# A minibinder against pyridoxamine 5'-phosphate oxidase

The starting design is a helical, 69-residue minibinder set against pyridoxamine 5'-phosphate oxidase from Thalassobaculum. All structures and binding effects here are computed rather than measured, and may be mistaken.

Target sequence: MSSPPPDDLGALAVRIAGRLAEAADRRHGAWRTPVLATVTPQGPSARVIVLRALDADTRRLELFTDARSAKVGEISADPRVALTFWDPETSEQLRMTGQAETMADSERVADRWAAIGPAGHALYDGDARRFVVLDVVWNRWDWLWIGADPHRRARFVWTPEGRLDAAWIAP

Starting design: MSEKIDEFEVLDFLLALRHEKSEVLSLEKQIELLEEVLEAMDENGITDFREAVETYLEQVKEAYERAEQ

The predicted pose of the binder on its target:
């Protein structure tokens, strides 16, 4: 039986950020492969993607994709995104909303390209121009835990100024 | 593909191919890449994740054969 999550909203936010950071640090775990949802003219589109980096201080995460992928054009046309993380071992779901953009800083992109190594380069035929980093800034989390009775749910909303409004809500 | 890879690069390759690249790569190209990583694993003595790579390769081959009918 796993330990229950913290009862304090501040401690919970720290736990959520820690779990995201662990997933991004190339360790295997269920939160490493979230679902990313994008907006298209035909409605929402969604697929599994790999969480590649997290910076909780700036509320940013990074995803990698191919320049030819439909999601790149979708995000360029409408930057609104949602992500859903689910871990059956801890019984935790995190829903996240925010905005995505293609990382424009060529030096930062080159750093990520260098880090993915030779097997990663082979996926792109060695052509770094096909490699795209998506920058996501989140403004909302909706966390649900169903590991024991009672289930627990919390909402975290950041204002544009960066203030956090967190609350327990009905599961 | 580089002769020097480790098991973590194999895992990252599989995740990237499946979740970042599969929508833009032909099934034939995916098969080629999966076969190349298996060869690199053999050359480097890596057995970690081999069953996962082989299972995915079989799935892609089955999809390719269906698409050719």
């Amino acid at each position: 039986m796993s330990s229950p999550p913290p009862d304090d909203l501040g401690a919970l936010a720290v736990r959520i950020a820690g779990r995201l950071a662990e997933a991004a640090d190339r360790r295997h775990g269920a939160w490493r492969t979230p679902v990313l949802a994008t907006v298209t003219p035909q409605g929402p589109s969604a697929r599994v993607i790999v969480l590649r980096a997290l910076d909780a201080d700036t509320r940013r995460l990074e995803l990698f994709t191919d320049a030819r992928s439909a999601k790149v054009g979708e995000i360029s046309a409408d930057p609104r995104v949602a992500l859903t993380f689910w871990d059956p071992e801890t019984s935790e779901q995190l829903r996240m909303t925010g905005q995505a953009e293609t990382m424009a800083d060529s030096e930062r992109v080159a750093d990520r390209w260098a880090a993915i190594g030779p097997a990663g380069h082979a996926l792109y035929d060695g052509d770094a121009r096909r490699f795209v980093v998506l920058d996501v800034v989140w403004n909302r989390w909706d966390w649900l835990w169903i590991g024991a009775d009672p289930h627990r749910r919390a909402r975290f909303v950041w204002t544009p100024e960066g203030r956090l409004d967190a609350a327990w809500i009905a599961p | 593909m580089s002769e020097k890879i480790d098991e973590f690069e194999v895992l990252d390759f599989l995740l990237a191919l499946r979740h970042e690249k599969s929508e833009v790569l032909s099934l034939e190209k995916q098969i080629e890449l999966l076969e190349e990583v298996l060869e690199a694993m053999d050359e480097n003595g890596i057995t970690d994740f081999r069953e996962a790579v082989e299972t995915y390769l079989e799935q892609v081959k089955e999809a390719y054969e269906r698409a050719e009918q």

The binder's first helix runs from target Arg26, Arg32 and Arg52 across nonpolar surface formed by target Val48, Val50, Ala119 and Leu123. The following loop meets target Asp66, Arg68, Ser69 and Lys71. From the second helix, binder Lys29 pairs with target Asp125, and binder Leu33 rests on target Ala122 and Leu123.

Each step makes one or more swaps in the reference, the best binder so far, which is initially the starting design.

1. The swap is histidine 19 to phenylalanine, in the first helix, where the histidine lies against target Val48 and Val50. The modelled interaction is essentially unchanged, and the reference stays. Phenylalanine keeps both valines and adds target Thr33, suggesting that this patch accepts a nonpolar ring as readily as a polar one.

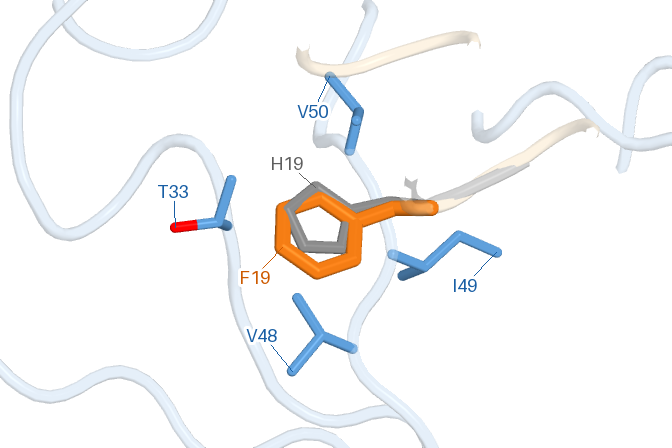
Histidine 19 to phenylalanine, with the old side chain gray, the new one orange, and target Thr33, Val48, Ile49 and Val50 blue. Only one of the repeated predictions is pictured each time, with dashes for its possible hydrogen bonds; the discussion ignores those that don't recur across predictions.

2. This step combines leucine 11 to glutamine, aspartate 12 to tyrosine and histidine 19 to phenylalanine, all in the first helix. The leucine grazes target His28, the aspartate forms salt bridges with target Arg26, Arg32 and Arg52, and the histidine covers the two valines. The modelled interaction gets much weaker, and the swaps are dropped. Tyrosine lies on target Val50 and Arg52, glutamine brushes target Arg32, and phenylalanine holds only target Val48. Binder Glu20 also loses its bridge to target Arg52. Lost charge pairing is a likely cause, though the swaps are not separated here.

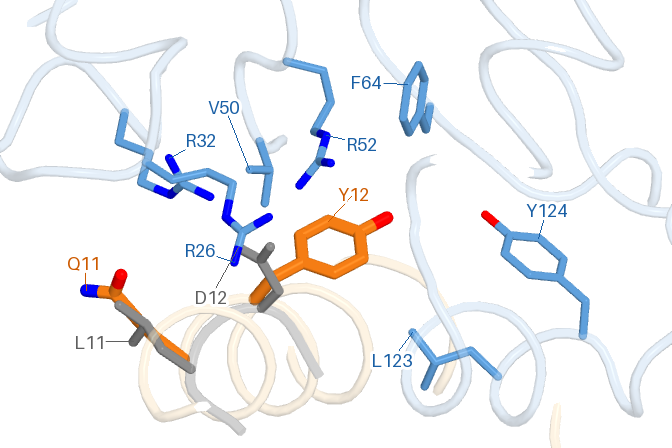
Aspartate 12 to tyrosine and leucine 11 to glutamine, with target Arg26, Arg32, Val50 and Arg52.

3. Next come serine 2 to methionine, phenylalanine 13 to methionine and valine 24 to aspartate. The serine, near the chain's start, touches target Pro118; the helical phenylalanine, target Ala119 and Leu123; and the loop valine, target Asp66, Arg68 and Ser69. The set is predicted to be harmful and is not kept. Binder Met13 retains its partners and Met2 skims target Ala122, but the new aspartate leaves target Arg68, and binder Glu23 loses its bonds to target Ser69 and Lys71. An acid beside target Asp66 may unsettle the loop.

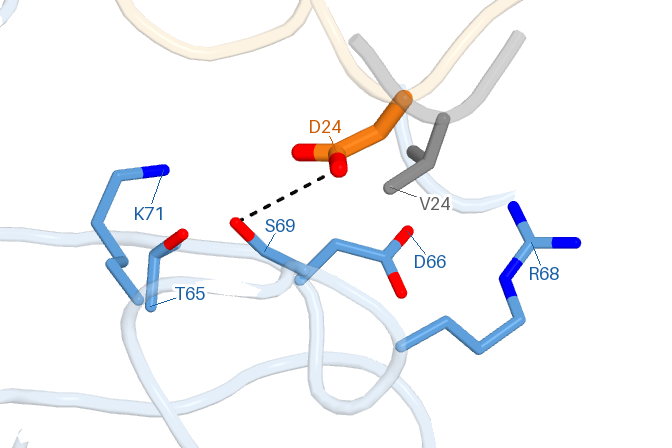
Valine 24 to aspartate, with target Asp66, Arg68, Ser69 and Lys71.

4. The swaps are phenylalanine 8 to glutamine in the first helix, with glutamate 23 to methionine and leucine 25 to glutamate in the loop. Binder Glu23 hydrogen-bonds to target Ser69 and pairs with target Lys71. The phenylalanine just reaches target Arg26, and the leucine target Arg68 and Leu123. The predicted harm is large, so the reference stands. No reliable bound arrangement emerges. Methionine cannot replace the salt bridge, but either accompanying swap could also be responsible.

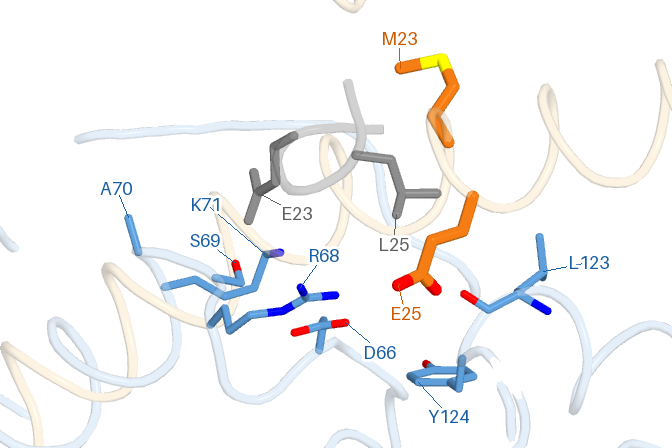
Leucine 25 to glutamate and glutamate 23 to methionine, overlaid on the reference pose near target Arg68, Ser69, Lys71 and Leu123.

5. Phenylalanine 13 to proline replaces the ring resting on target Ala119 and Leu123. A far weaker modelled interaction follows, and phenylalanine stays. The binder's placement becomes uncertain. Proline offers less nonpolar surface and lacks the backbone amide hydrogen that a helix uses, so it probably damages both the contact and its support.

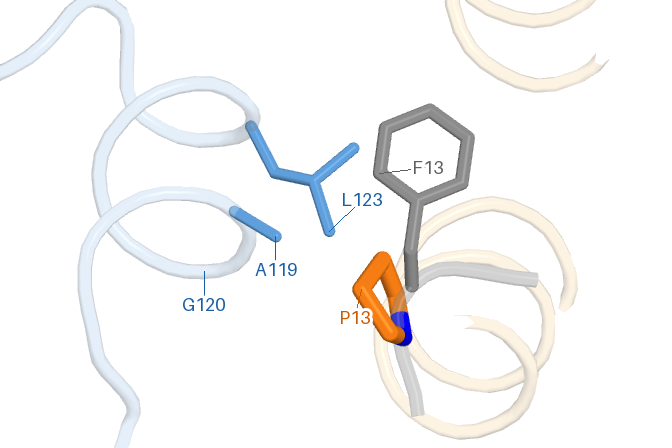
Phenylalanine 13 to proline, with target Ala119, Gly120 and Leu123.

6. The first helix takes leucine 11 to alanine, glutamate 20 to aspartate and lysine 21 to isoleucine. The leucine skims target His28, while the glutamate touches target Val50 and Phe64 and pairs with Arg52. The lysine lies along target Leu123 and Tyr124, bonds to the Leu123 backbone, and pairs with target Asp66 close to Arg68. Together the swaps are predicted to be very harmful, and they are set aside. The model gives no dependable contacts. The shorter acid might fall short of target Arg52, but this step cannot assign blame.

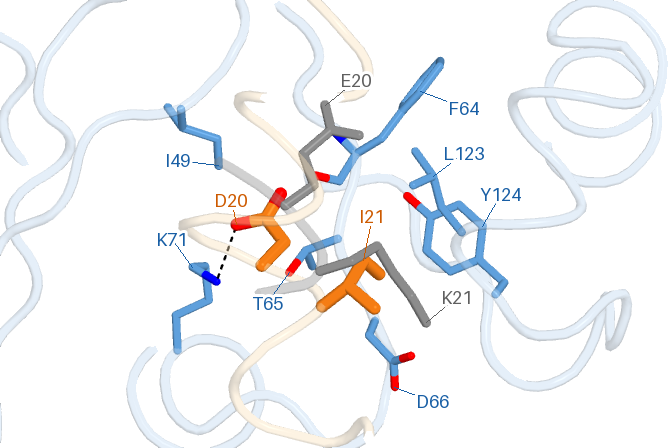
Glutamate 20 to aspartate and lysine 21 to isoleucine, with target Phe64, Asp66, Leu123 and Tyr124.

7. Aspartate 12 to glutamate comes with leucine 15 to isoleucine and histidine 19 to alanine. Along the first helix, the aspartate engages the target arginines, the leucine brushes target Arg32, Thr33 and Val50, and the histidine meets target Val48 and Val50. The modelled interaction weakens sharply, leaving the reference in place. With no trustworthy pose, the cause is open: a longer acid, a branched residue less suited to helices, and a missing ring could each contribute.

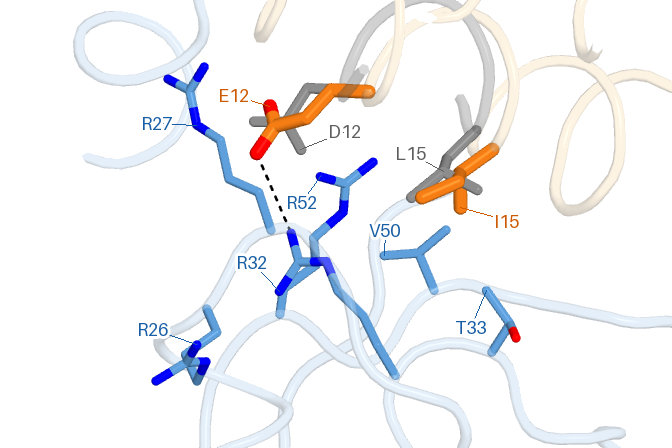
Aspartate 12 to glutamate and leucine 15 to isoleucine, with target Arg26, Arg32, Thr33, Val50 and Arg52.

8. Lysine 21 to isoleucine is made alone. The lysine touches target Leu123 and Tyr124 and bridges to target Asp66, but sits near the like charge of target Arg68. The modelled interaction gets stronger, and this variant becomes the reference. Isoleucine keeps target Leu123 and Tyr124 while giving up the salt bridge and hydrogen bond. Nonpolar packing and relief from repulsion probably outweigh those losses. The harm in step 6 therefore seems to require its other swaps.

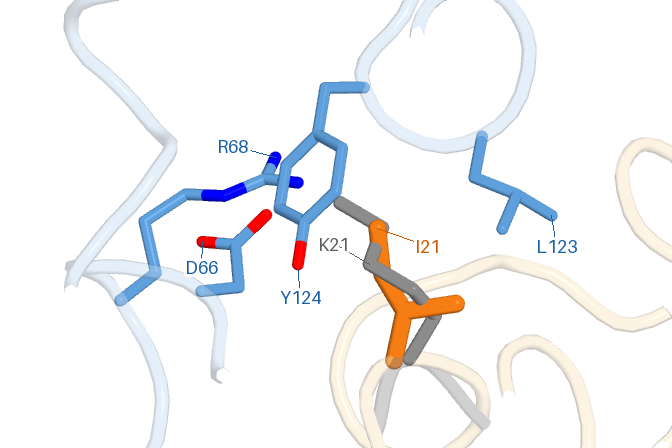
Lysine 21 to isoleucine, with target Asp66, Arg68, Leu123 and Tyr124.

9. In the reference carrying Ile21, aspartate 12 to tyrosine replaces an acid now paired with target Arg32 and Arg52. The swap is predicted to be severely harmful and is dropped. The binder finds no settled position, plausibly because a bulky neutral ring cannot balance the arginines' positive charge.

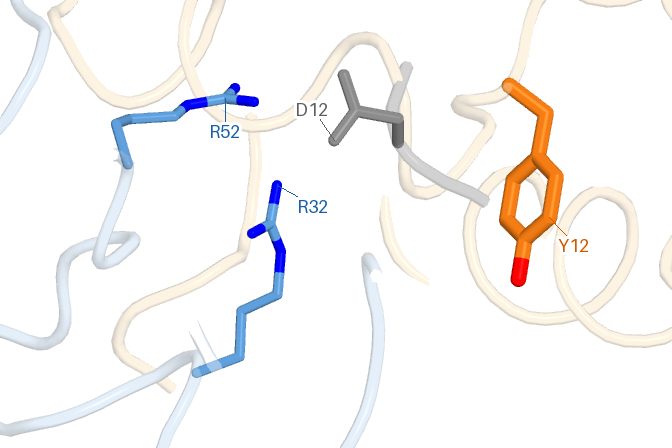
Aspartate 12 to tyrosine, overlaid on the reference pose beside target Arg32 and Arg52.

10. This step joins aspartate 12 to threonine, glutamate 23 to methionine and leucine 33 to lysine. The old residues meet, respectively, target Arg32 and Arg52, Ser69 and Lys71, and Ala122 and Leu123. The modelled interaction is much weaker, and none is retained. Contacts cannot be read with confidence. Removing both acids while putting a charge on nonpolar surface offers several possible causes.

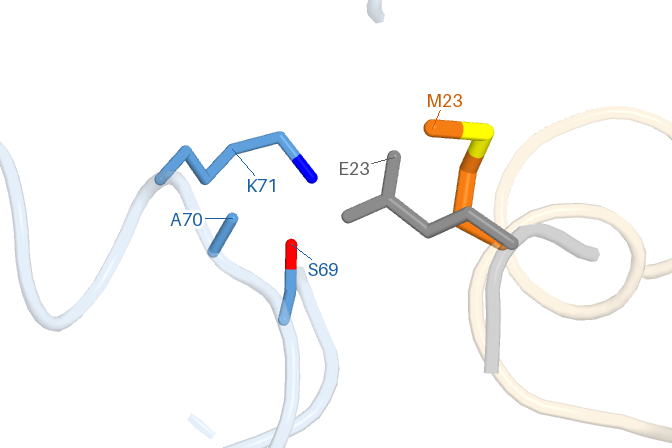
Glutamate 23 to methionine, overlaid on the reference pose beside target Ser69, Ala70 and Lys71.

11. Leucine 25 to glutamate alters the loop residue that lightly touches target Arg68 and Leu123. The prediction is of substantial harm, so the reference holds. No convincing pose results, and such faint contacts hardly explain the loss. Another negative charge may be unwelcome near binder Glu23 and target Asp66. This swap might also account for step 4.

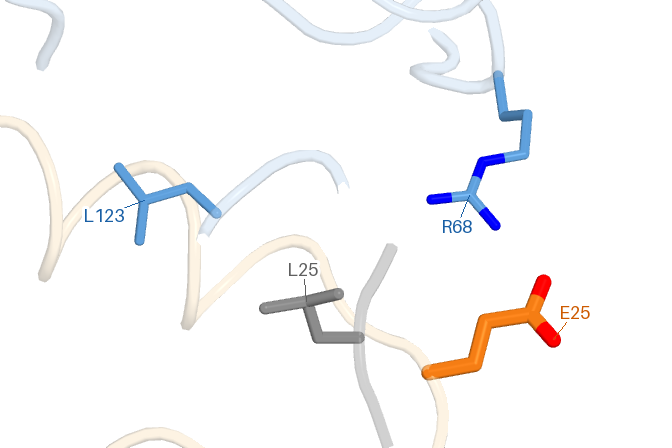
Leucine 25 to glutamate, overlaid on the reference pose beside target Arg68 and Leu123.

12. Leucine 11 to glutamine changes a first-helix residue in glancing contact with target His28. The modelled interaction gets far weaker, and leucine is kept. The variant cannot be placed reliably, and the old contact does not say why. Leucine may support the binder's own fold.

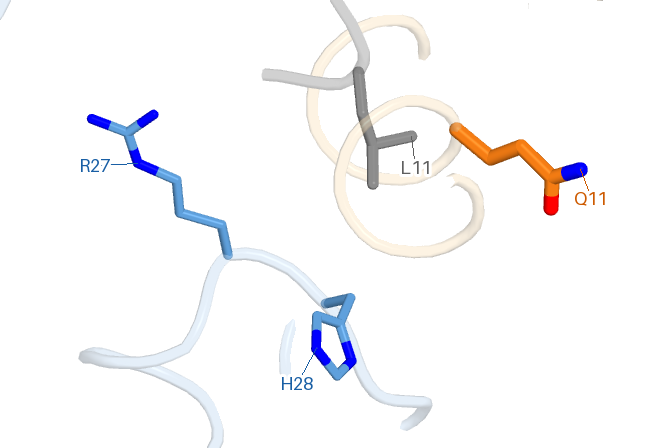
Leucine 11 to glutamine, overlaid on the reference pose beside target Arg27 and His28.

13. The swap is glutamate 20 to tyrosine. The glutamate lies against target Val50 and Phe64, pairs with target Arg52, and makes a backbone hydrogen bond to target Thr65. Tyrosine is predicted to be very harmful and is not adopted. The binding geometry becomes uncertain; the ring probably crowds this site as well as removing its negative charge.

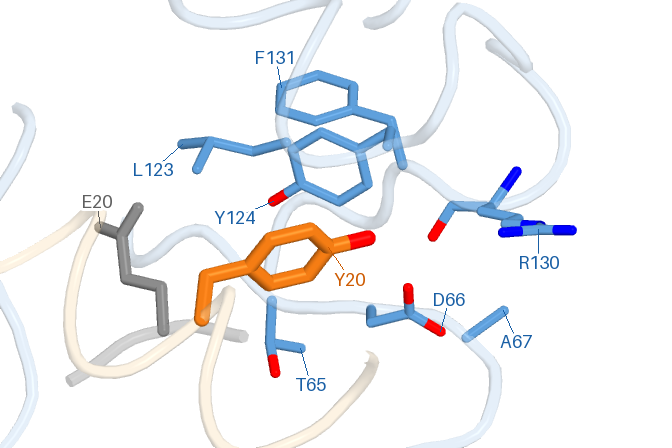
Glutamate 20 to tyrosine, overlaid on the reference pose near target Thr65, Asp66, Leu123 and Tyr124.

14. Aspartate 6 to phenylalanine accompanies leucine 11 to phenylalanine and glutamate 23 to glutamine. The aspartate, in the opening loop, has no regular target partner; the leucine grazes target His28; and the glutamate bonds to target Ser69 and Lys71. The modelled interaction weakens greatly, and the reference is unchanged. No firm pose is found. Glutamine can hydrogen-bond but cannot form a salt bridge, which may matter, as may either new ring.

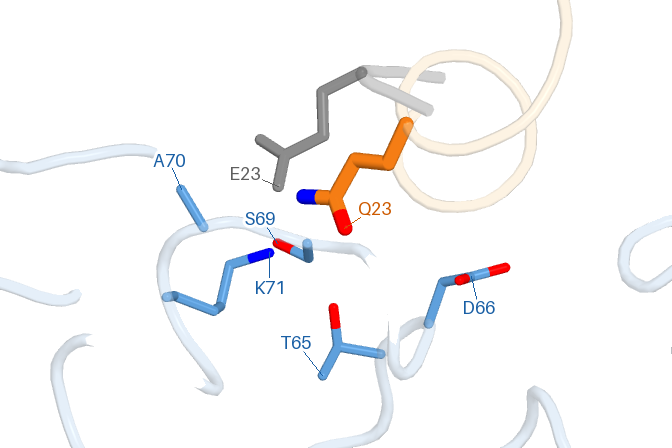
Glutamate 23 to glutamine, overlaid on the reference pose near target Asp66, Ser69 and Lys71.

15. The swaps are glutamate 9 to proline, isoleucine 21 to valine and glutamate 23 to glutamine. Binder Glu9 has no lasting target contact, Ile21 rests on target Leu123 and Tyr124, and binder Glu23 holds target Ser69 and Lys71. Predicted to be highly harmful, the combination is discarded. Its placement is unresolved. Proline may distort the first helix, although reduced packing and the lost salt bridge are also candidates.

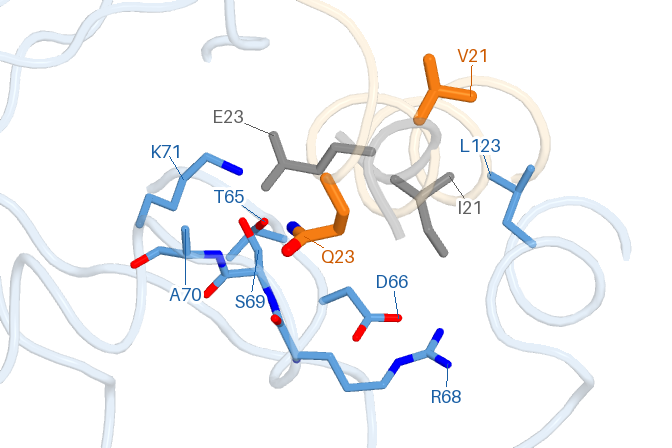
Glutamate 23 to glutamine and isoleucine 21 to valine, overlaid on the reference pose near target Ser69, Lys71 and Leu123.

16. This step combines phenylalanine 8 to methionine, histidine 19 to tryptophan and leucine 25 to alanine. In the current reference, the phenylalanine brushes target Arg27, the histidine lies on target Val48 and Ile49, and the leucine skims target Arg68 and Leu123. The modelled interaction strengthens, and all three swaps enter the reference. Tryptophan spans target Val48, Ile49 and Val50, methionine grazes target Arg26 and His28, and alanine makes no persistent contact. Binder Glu20 leaves target Val50 and gains a hydrogen bond to target Tyr124. Broader coverage by tryptophan is a plausible reason, but no swap is isolated.

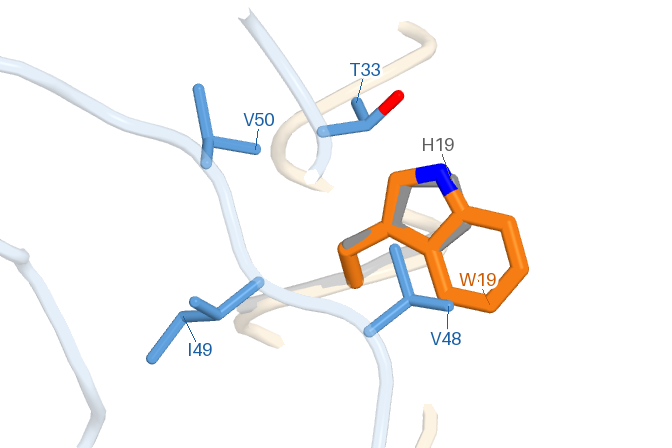
Histidine 19 to tryptophan, with target Thr33, Val48, Ile49 and Val50.

17. Aspartate 12 to tyrosine is applied to the new reference, where the acid still pairs with target Arg32 and Arg52. The modelled interaction becomes far weaker, and aspartate stays. Again no credible pose forms, suggesting that the latest swaps do not make up for these salt bridges.

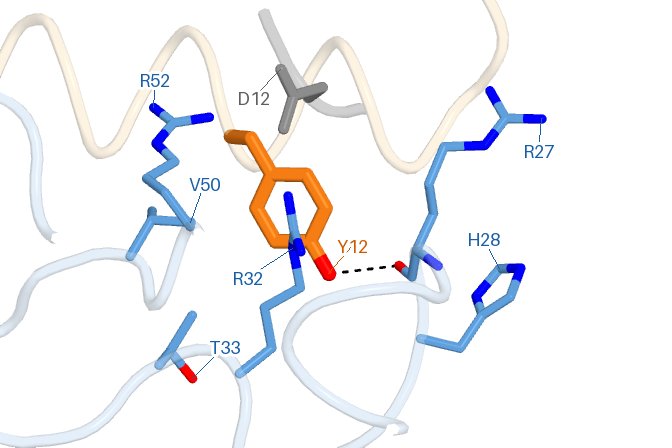
Aspartate 12 to tyrosine, with target Arg27, Arg32, Val50 and Arg52.

18. Glutamate 36 to asparagine changes a second-helix residue that only just reaches target Ala122. The swap is predicted to be very harmful and is left out. Asparagine has no stable target partner; binder Glu20 loses its bond to target Tyr124, while binder Asp12 gains a bridge to target Arg27. These shifts do not clearly explain so large a loss. Asparagine's poor fit to helices may contribute.

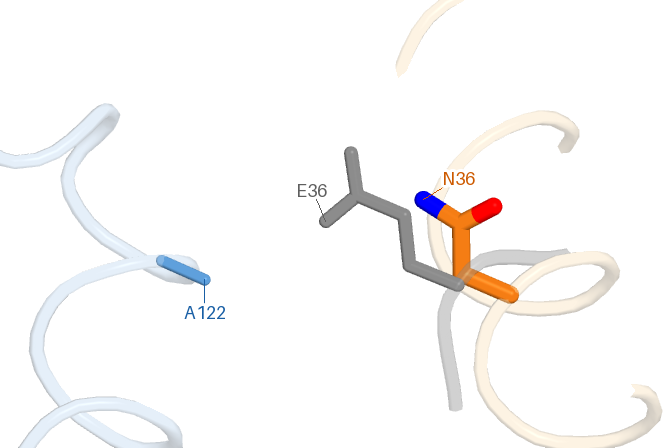
Glutamate 36 to asparagine, with target Ala122.

The best design overall is the reference from step 16. It carries phenylalanine 8 to methionine, histidine 19 to tryptophan, lysine 21 to isoleucine and leucine 25 to alanine. Its modelled interaction is far stronger than the starting design's, and its interface is predicted with confidence.

Final design: MSEKIDEMEVLDFLLALRWEISEVASLEKQIELLEEVLEAMDENGITDFREAVETYLEQVKEAYERAEQ

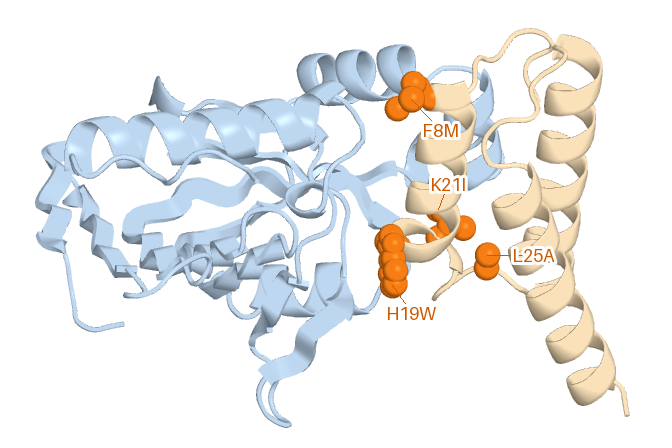
The final complex, with the target pale blue, the binder pale orange, and side chains that differ from the start as orange spheres.

Against this target, the predictions favor acids facing the basic residues and nonpolar side chains covering the surface between them. Binder Asp12 pairs with target Arg32 and Arg52, and binder Glu20 with target Arg52; neither tolerates tyrosine. Binder Glu23 suits target Ser69 and Lys71, although it is only ever replaced alongside other swaps. Binder Lys29 supplies an untested bridge to target Asp125.

Around target Leu123, the favored design gathers binder Phe13, Leu17, Ile21 and Leu33, with isoleucine over lysine at 21 the clearest single gain. Binder position 19 accepts aromatic rings over target Val48 to Val50, and the best design has tryptophan there. Binder Val24 fits against the target loop at Arg68 and Ser69.

The predictions disfavor removing the interface acids, putting proline in the first helix, or adding acid to the binder's loop at position 25 and possibly 24. They also caution against treating lightly touching positions as free to change: glutamine at binder position 11 and asparagine at 36 each greatly weaken the modelled interaction.